A binder for this site on translation initiation factor IF-3, from a Clostridiales bacterium, must reconcile two kinds of chemistry. Lysines and arginines, which are well solvated in water, lie among phenylalanines and other nonpolar residues. The problem is to cover the nonpolar surface without leaving the neighbouring charges buried and unpaired.

Target sequence: MINEQIRVPQVRLVGSQGEALGIMSLSDARAKADEEGLDLVLLSPNAVPPVCKIMDYGKHKFDTIKKEKEAKKKQKVSEVKGMQLSMNIADNDMQFKAKNVRKFLTNGDKVKVSLRMFGRQLANPQMGLPIMQKFYEMLSDVCELTSKPEINGRQIVMVLSPKNTK

Starting minibinder, 86 residues: QEEFEGMDEEDLEWMLEEAAQDLKFIAAELNLSVELYPYEGERYLFIYDEDDNELLFFRFGEDEYEEMIEAMRALRRILREARRRQ

Here is the predicted structure of the unmutated complex.
């Protein structure tokens, strides 16, 4: 909880440098955070009084998320690349997406191409198949169609594999 | 908005992934990285340069699909314009 989300009458305030600023009203604590252009963050909601700190909350969350991302990256196994199309895709957007898929294929990656249907589109799912076929044809010089476009629930999925050289 | 009417969570998640992917592709042409990262009931959108300097930061509730999708589409338009000016 931060800033306006905090709903307590008093807090023990820790400053941005970790200094103890004492117990004060919530409004006074917010004023101090505002003077520095920083956030008021609730650290210990169950303390008496609750403990808040002045900090750059966005920076704090960014650093935490970056550490978690790096940990997940170290665990990551090679994956098939993904590409999403829509039923109403414009030609320019289809070309842009094909350009990116071409890069994946020429780099040796398989690509899973998927198209999800919504609302009224579900009444005629076969209308998505020409879109998938057209997309494959744009890339047929650099790939093989190892899994044909198949309707599976609300999605149509195909798999493109790089051509073998030799 | 009418675009999102009748969509369940799976539909909205798919649309969010598409918007994020589209944004990532245009950002890459400008040597920028984009991440949408779920964390503790929220989703964080980061845009940073090739030296990992944070350029932009946005925070959304985990169920704010329409807000996230619209923000990514707006950012995509901004980046497309920036590319044309270079």
């Amino acid at each position: 909880m931060i800033n306006e989300q905090i709903r307590v009458p008093q807090v023990r305030l820790v400053g941005s440098q970790g200094e103890a600023l004492g117990i004060m009203s919530l409004s006074d604590a917010r004023a101090k955070a505002d003077e520095e252009g920083l956030d008021l963050v609730l650290l210990s909601p169950n303390a008496v009084p609750p403990v808040c700190k002045i900090m750059d909350y966005g920076k704090h969350k960014f650093d935490t998320i970056k550490k978690e991302k790096e940990a997940k990256k170290k665990q990551k196994v090679s994956e098939v690349k993904g590409m999403q199309l829509s039923m109403n895709i414009a030609d320019n957007d289809m070309q842009f997406k094909a350009k990116n898929v071409r890069k994946f294929l020429t780099n040796g990656d398989k690509v899973k191409v998927s198209l999800r249907m919504f609302g009224r589109q579900l009444a005629n799912p076969q209308m998505g198949l020409p879109i998938m076929q057209k997309f494959y044809e744009m890339l047929s010089d650099v790939c093989e169609l190892t899994s044909k476009p198949e309707i599976n629930g609300r999605q149509i999925v195909m798999v493109l594999s790089p051509k073998n050289t030799k | 908005q009418e675009e999102f009417e009748g969509m369940d969570e799976e539909d909205l998640e798919w649309m969010l992934e598409e918007a994020a992917q589209d944004l990532k592709f245009i950002a890459a042409e400008l040597n920028l990285s984009v991440e949408l990262y779920p964390y503790e009931g929220e989703r964080y959108l980061f845009i940073y340069d090739e030296d990992d300097n944070e350029l932009l930061f946005f925070r959304f509730g985990e169920d704010e699909y329409e807000e996230m999708i619209e923000a990514m589409r707006a950012l995509r338009r901004i980046l497309r314009e920036a590319r044309r000016r270079q």

All structures and changes in binding described here are computed by a predictive model, not measured. The binder presents two helices and three strands to the target. Each round makes several substitutions in the template, the best design so far, beginning with the starting minibinder.

## Round 1: Charges across the binder

E10K/M15R/E54Q/R76A alters four charges. E10 and R76 form salt bridges with target R116 and D93, respectively, M15 rests against target F118, and E54 grazes target F62.

Predicted binding is much weaker, and no reliable complex emerges. Two ion pairs are forfeited and a lysine is introduced beside target R116, a plausible source of repulsion.

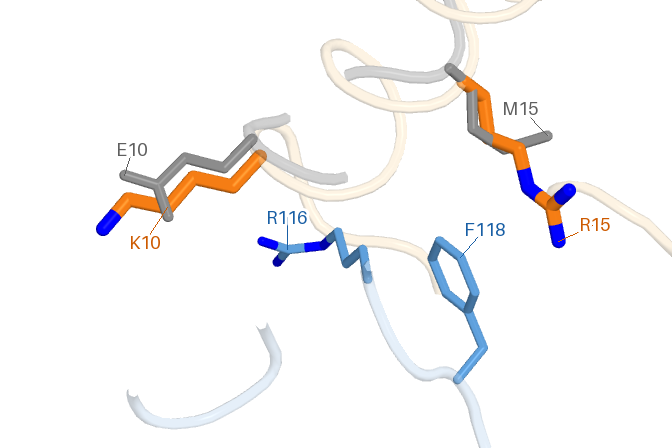
E10K/M15R beside target R116 and F118, with old side chains in gray, new ones in orange and target residues in blue. Throughout, dashed lines are the polar contacts of just the one model drawn; the description keeps to bonds found in a majority of the models.

## Round 2: Three nonpolar positions

In I26L/F46Y/M72R, F46 lies against target F62, I26 only brushes target F96, and M72 has no lasting target contact.

The variant has weaker predicted binding and cannot be placed with confidence. A charge at position 72 might disturb the binder's own packing, but the contacts do not identify a cause.

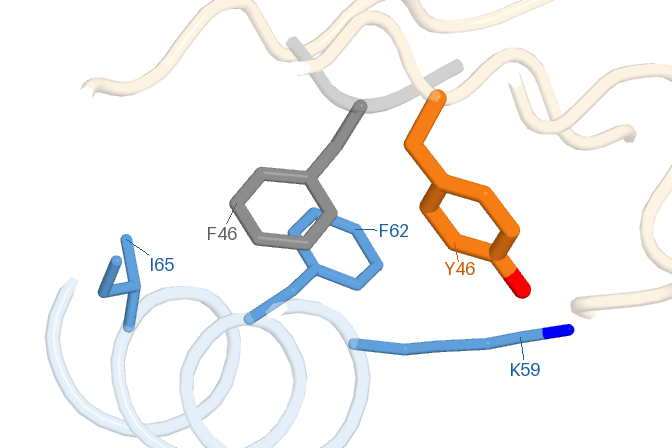
F46Y with target K59, F62 and I65.

## Round 3: Chain length and charge

M7K/D11E/Y37F/E54R changes two residues that touch target F118: M7 and D11, which also pairs with target R116 and R154. Y37 meets target I65 and K69, while E54 skims target F62.

Binding is predicted to be far weaker, with no dependable geometry. The longer acid may fit poorly between the arginines, and added positive charge may be unwelcome on this basic surface.

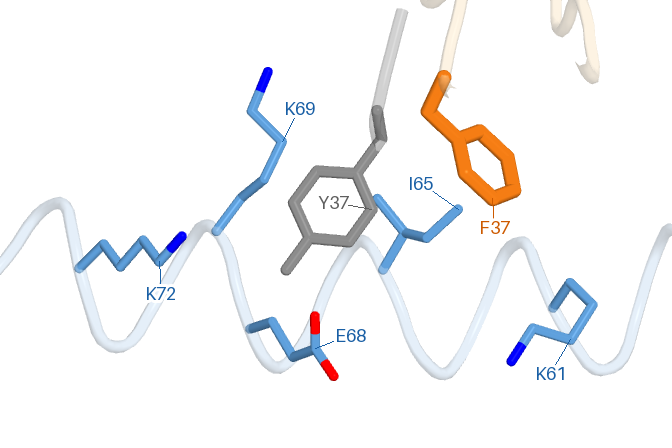
Y37F among target K61, I65, E68, K69 and K72.

## Round 4: Redistributing carboxylates

E18Q/E35D/Y44D/F46Y involves two salt bridges, from E18 to target K97 and from E35 to target K69. E18 also touches target Q84, and Y44 and F46 lean on target K61 and F62, respectively.

The result is much weaker predicted binding and an uncertain placement. Glutamine cannot supply the charge that pairs with target K97, which may account for part of the loss.

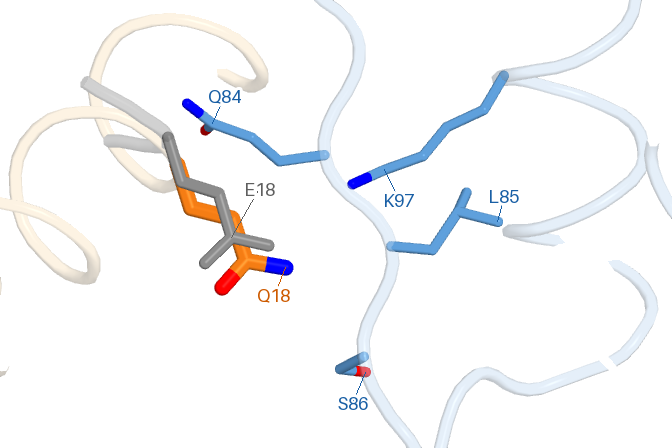
E18Q near target Q84, L85, S86 and K97.

## Round 5: Peripheral positions

E17S/Y48E/L79Y replaces lightly engaged residues. E17 grazes target Q84, Y48 grazes target K69, and L79 makes no persistent target contact.

Predicted binding is stronger, and this variant becomes the template. S17 hydrogen-bonds to target Q84, while E48 and Y79 find no steady partner. Binder E42 gains a salt bridge to target K61, although binder R59 brings a like charge near that lysine. The new polar pairings may explain the gain, but no substitution is tested alone.

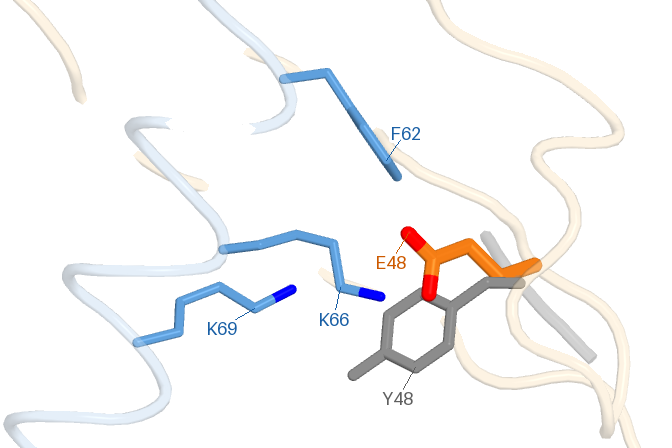
Y48E with target F62, K66 and K69.

## Round 6: Three glutamates and a ring

E10I/E18M/F25L/E35R replaces E10 and E18, the ionic partners of target R116 and K97. F25 sits among target M83, F96, N100 and F104, and E35 touches target K69.

This combination makes predicted binding far weaker and leaves the complex unresolved. Removing three acids and adding an arginine probably spoils charge complementarity; the leucine's effect cannot be separated out.

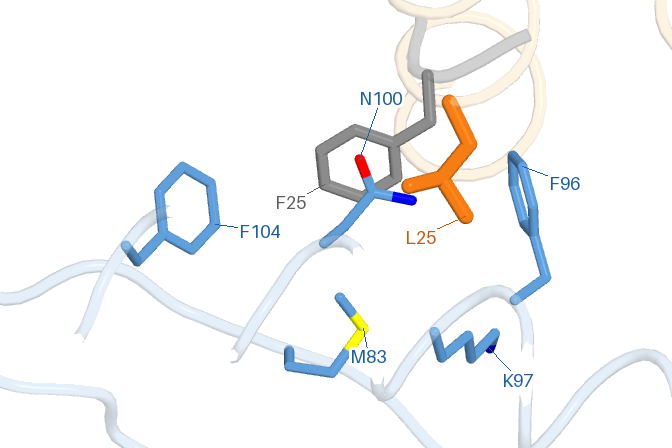
F25L, overlaid on the template's pose, with target M83, F96, K97, N100 and F104.

## Round 7: Aromatics in place of acids

Before M7V/E10W/E35Y, M7 contacts target F118, E10 pairs with target R116, and E35 lies against target K69.

Much weaker predicted binding follows, without a trustworthy structure. Aromatic rings can associate with cationic side chains, but here they apparently fail to compensate for what is removed.

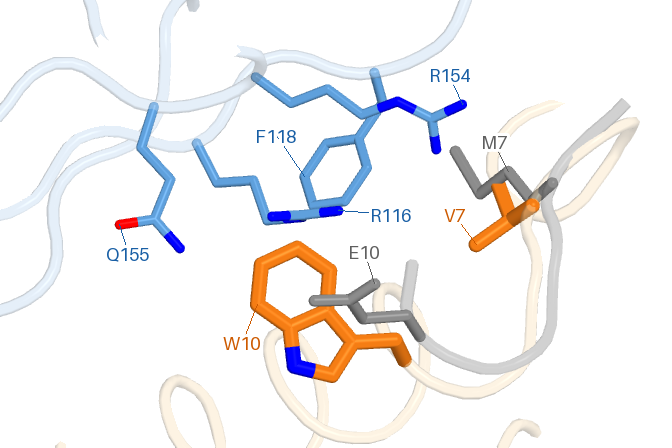
M7V/E10W near target R116, F118, R154 and Q155.

## Round 8: Rings and an aspartate

F25L/Y37L/F46Y/D52G touches two regions of the target. F25 covers target M83, F96, N100 and F104. On the strands, Y37 contacts target I65 and K69 and hydrogen-bonds to target E68, F46 meets target F62 and I65, and D52 brushes target K66.

The variant takes over as template, with stronger predicted binding. L25 retains target F96 and N100, Y46 only grazes target F62, and L37 and G52 have no stable partners. Binder E35, Y44 and E54 also lose contacts. These losses do not explain the improvement, though smaller side chains might let the remaining interface settle more easily.

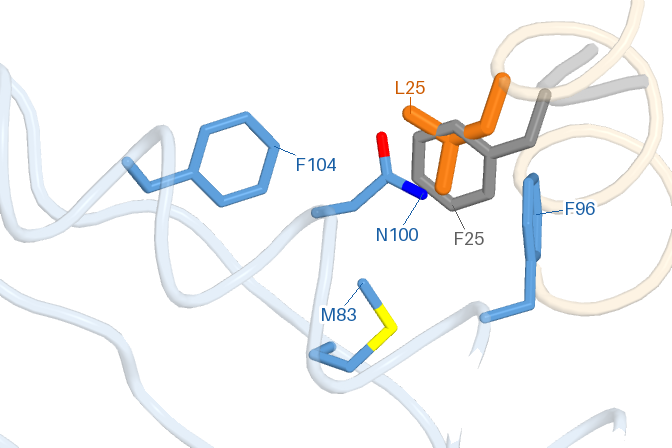
F25L against target M83, F96, N100 and F104.

## Round 9: Two similar residues and an isoleucine

M7L/D11E/E48I again alters M7 and D11, both against target F118, with D11 bridging target R116 and R154. E48 has no regular partner.

Predicted binding becomes far weaker, and the binder's position is uncertain. Both variants carrying D11E fare badly, suggesting that the acid's reach matters as well as its charge, although both also replace M7.

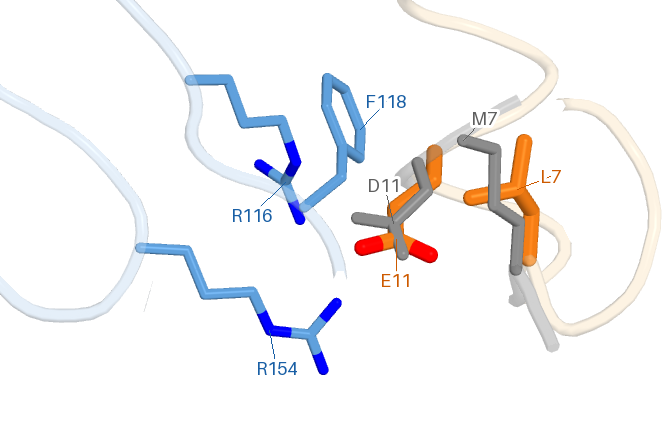
M7L/D11E, superimposed on the template's pose, with target R116, F118 and R154.

## Round 10: Arginine for tryptophan

M7F/W14R/S33K includes W14, which nestles against target Q84, L115, R116 and F118 and makes a backbone hydrogen bond to that glutamine. M7 touches target F118; S33 has no sustained target contact.

No convincing complex forms, and predicted binding is much weaker. A likely contributor is the exchange of a broad indole surface for a positive charge beside target R116.

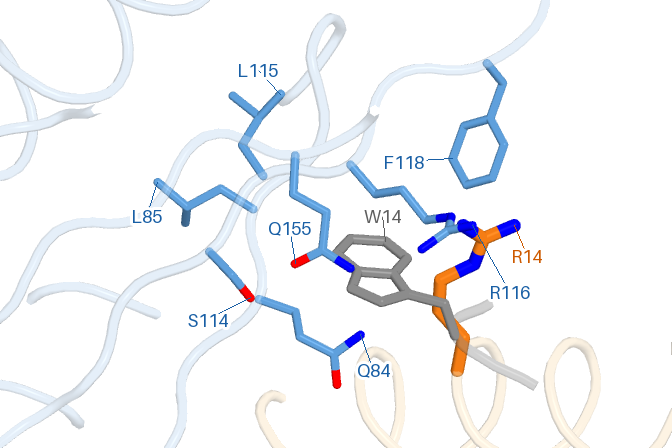
W14R, laid onto the template's pose, with target residues including Q84, L115, R116 and F118.

## Round 11: Moving aromatic bulk

M15F/Y39A/Y46W enlarges two side chains and trims another. M15 rests on target F118, Y39 on target K61, and Y46 lightly on target F62.

Far weaker binding is predicted, with no reliable contacts to inspect. Crowding by the larger rings and loss of the Y39 contact are both possible causes.

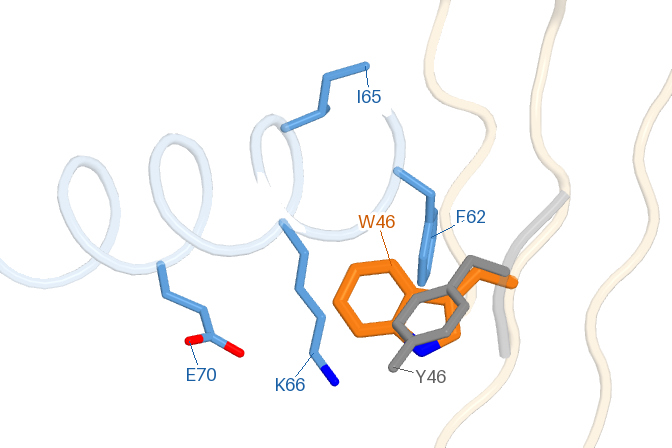
Y46W with target F62, I65, K66 and E70.

## Round 12: A phenylalanine and two charges

In L25F/E48K/R80A, the outgoing L25 contacts target F96 and N100, E48 lacks a steady partner, and R80 pairs with target D93.

Predicted binding is weaker, and the binder shifts. F25 regains target M83 and F104, but A80 loses the salt bridge and K48 approaches the like charge of target K67. The electrostatic costs may outweigh any benefit from extra packing.

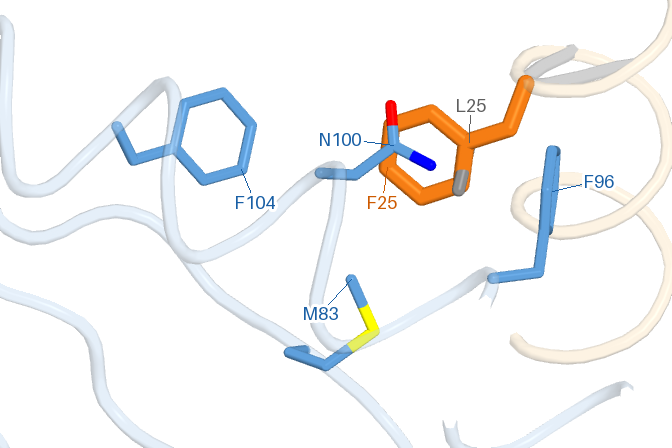
L25F with target M83, F96, N100 and F104, the template overlaid on the new pose.

## Round 13: Acids in place of aromatics

W14E/F57D/R80H replaces the indole lying against target Q84, L115, R116 and F118, along with R80, a partner of target D93. Binder F57 has no consistent target contact in this template.

The prediction is much weaker binding, without a settled placement. Neither charge has served at position 14, which suggests a need for nonpolar bulk even beside a target arginine.

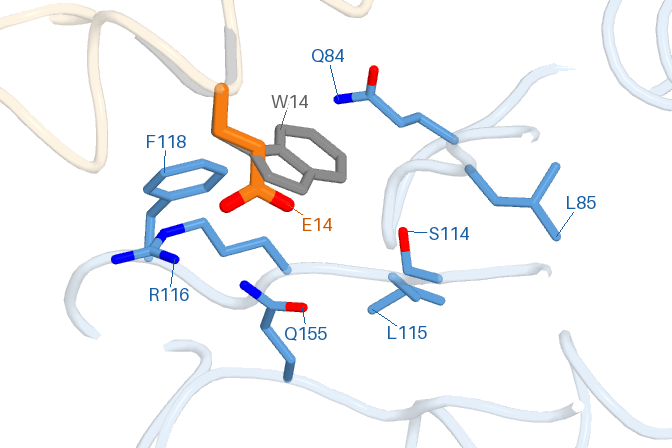
W14E, placed on the template's pose, with target residues including Q84, L115, R116 and F118.

## Round 14: Shorter side chains and a reversal

E18A/I26V/E35K removes the E18 side chain, which touches target Q84 and pairs with target K97. I26 contacts target F96, while E35 is unengaged.

Predicted binding proves far weaker, in a shifted pose. A18 and V26 still touch target Q84 and F96, respectively, and K35 finds no steady partner. The ion pairs from position 18 to target K97 and from D8 to target R154 disappear, and W14 loses its backbone hydrogen bond and its contact with target L115. New contacts from binder L25 and R83 apparently cannot offset this loosening around the first helix.

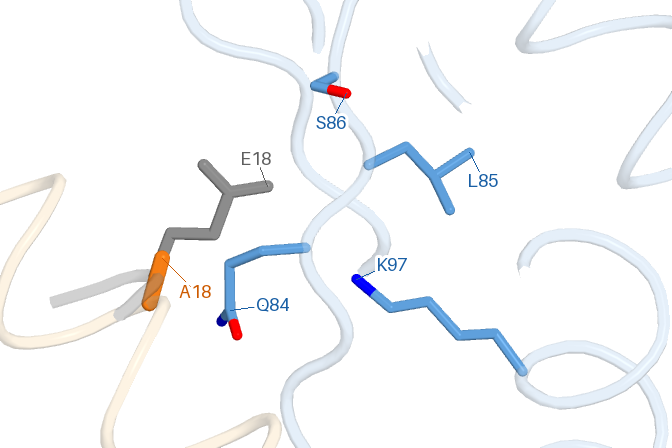
E18A beside target Q84, L85, S86 and K97.

## Round 15: Along both helices

D22A/L25F/R84K changes D22, another partner of target K97, and L25, which meets target F96 and N100. Binder R84 makes no lasting target contact.

The variant is predicted to bind much more weakly, and its orientation is uncertain. Loss of the D22 salt bridge is a reasonable explanation, though the larger ring may contribute.

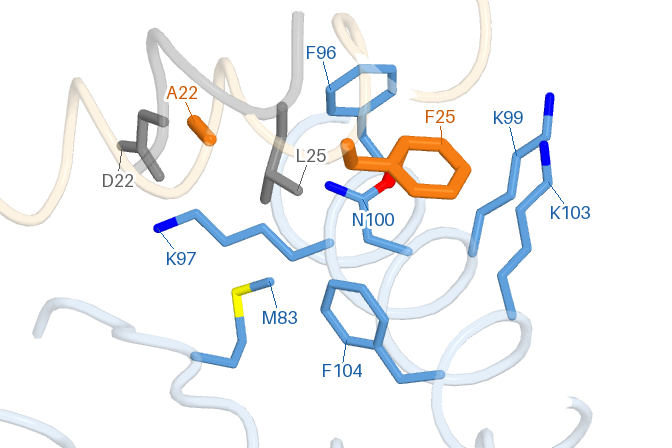
D22A/L25F with target residues including M83, F96, K97, N100 and F104.

## Round 16: The first helix's acids

E10Q/E18V/D22E alters three salt bridges: E10 pairs with target R116, and E18 and D22 share target K97. E18 also contacts target Q84.

Predicted binding is again far weaker, with no assured pose. Two charges vanish and the third sits on a longer side chain, probably undermining both ionic anchors together.

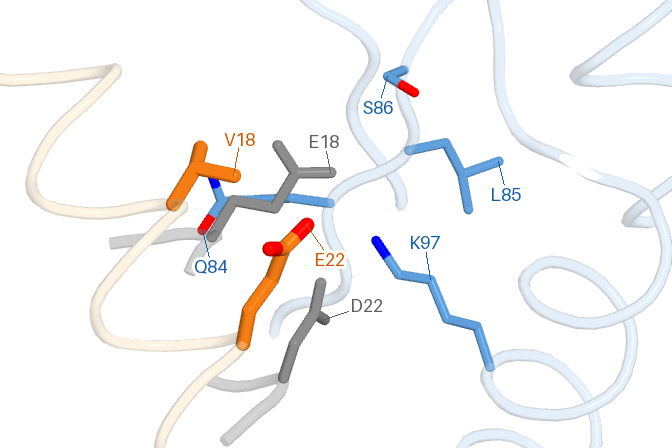
E18V/D22E, overlaid on the template's pose, with target Q84, L85, S86 and K97.

## Round 17: The face of the sheet

L37I/Y39F/F57R is confined to the strands. Y39 rests against target K61, whereas L37 and F57 have no steady target contacts.

Stronger predicted binding makes this the template. The pose shifts, bringing I37 against target K61, F62 and I65, and F39 against target Y57 and G58. Binder R57 pairs with target D56. Binder S33 and E35 also gain packing, while Q21 leaves target M83. A better seated sheet, with an arginine that finds an acid, probably explains the joint gain.

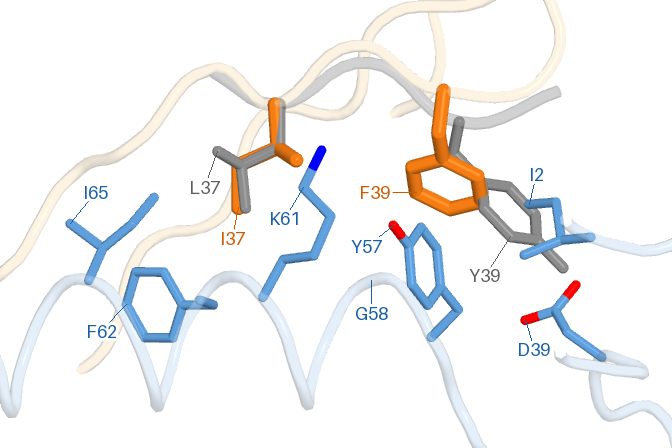
L37I/Y39F with target residues including Y57, G58, K61, F62 and I65, the previous template overlaid on the new pose.

## What the site favors

The design from round 17 is the best overall, with much stronger predicted binding than the start and a confidently modelled interface. It carries E17S/F25L/Y37I/Y39F/F46Y/Y48E/D52G/F57R/L79Y.

Final sequence: QEEFEGMDEEDLEWMLSEAAQDLKLIAAELNLSVELIPFEGERYLYIEDEDGNELLRFRFGEDEYEEMIEAMRALRRIYREARRRQ

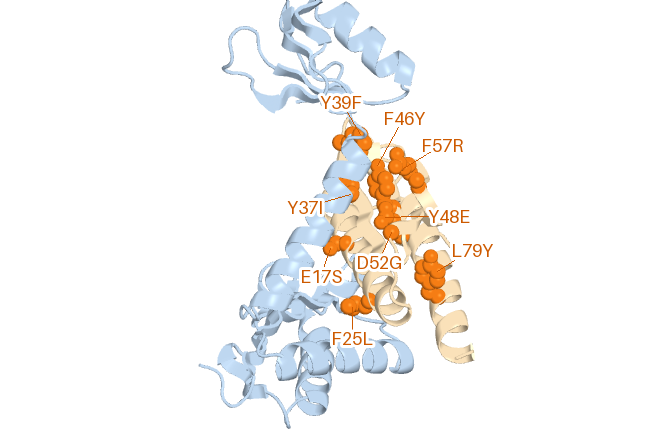
The final complex, with the target pale blue, the binder pale orange and side chains that differ from the start as orange spheres.

Because substitutions always come in groups, preferences at single positions remain inferences. The predictions chiefly favor an acidic first helix and preceding loop, arranged around a nonpolar anchor. Binder D8, E10 and D11 engage the target's R116 and R154 between them, E18 and D22 share target K97, and E29 meets target K99. Binder W14, M7 and M15 cover target F118, while S17 and Q21 hydrogen-bond to target Q84 and the backbone of target G82. Aliphatic residues at binder positions 25 and 26 suffice against target F96.

On the sheet, the favored design sets I37, F39 and Y46 against the target helix spanning Y57 to I65. Binder E35 pairs with target K69, and E48 with target K59 and K66, despite nearby target D63. Positive charge suits positions facing an acid: binder R57 at target D56, and R76 and R80 at target D93.

The predictions disfavor combinations that neutralize, reverse or lengthen the paired acids at binder positions 10, 11, 18 and 22, put a charge in place of W14, replace M7 or M15, or set cations beside the target's own. They favor complementary charge and well fitted side chains over added bulk.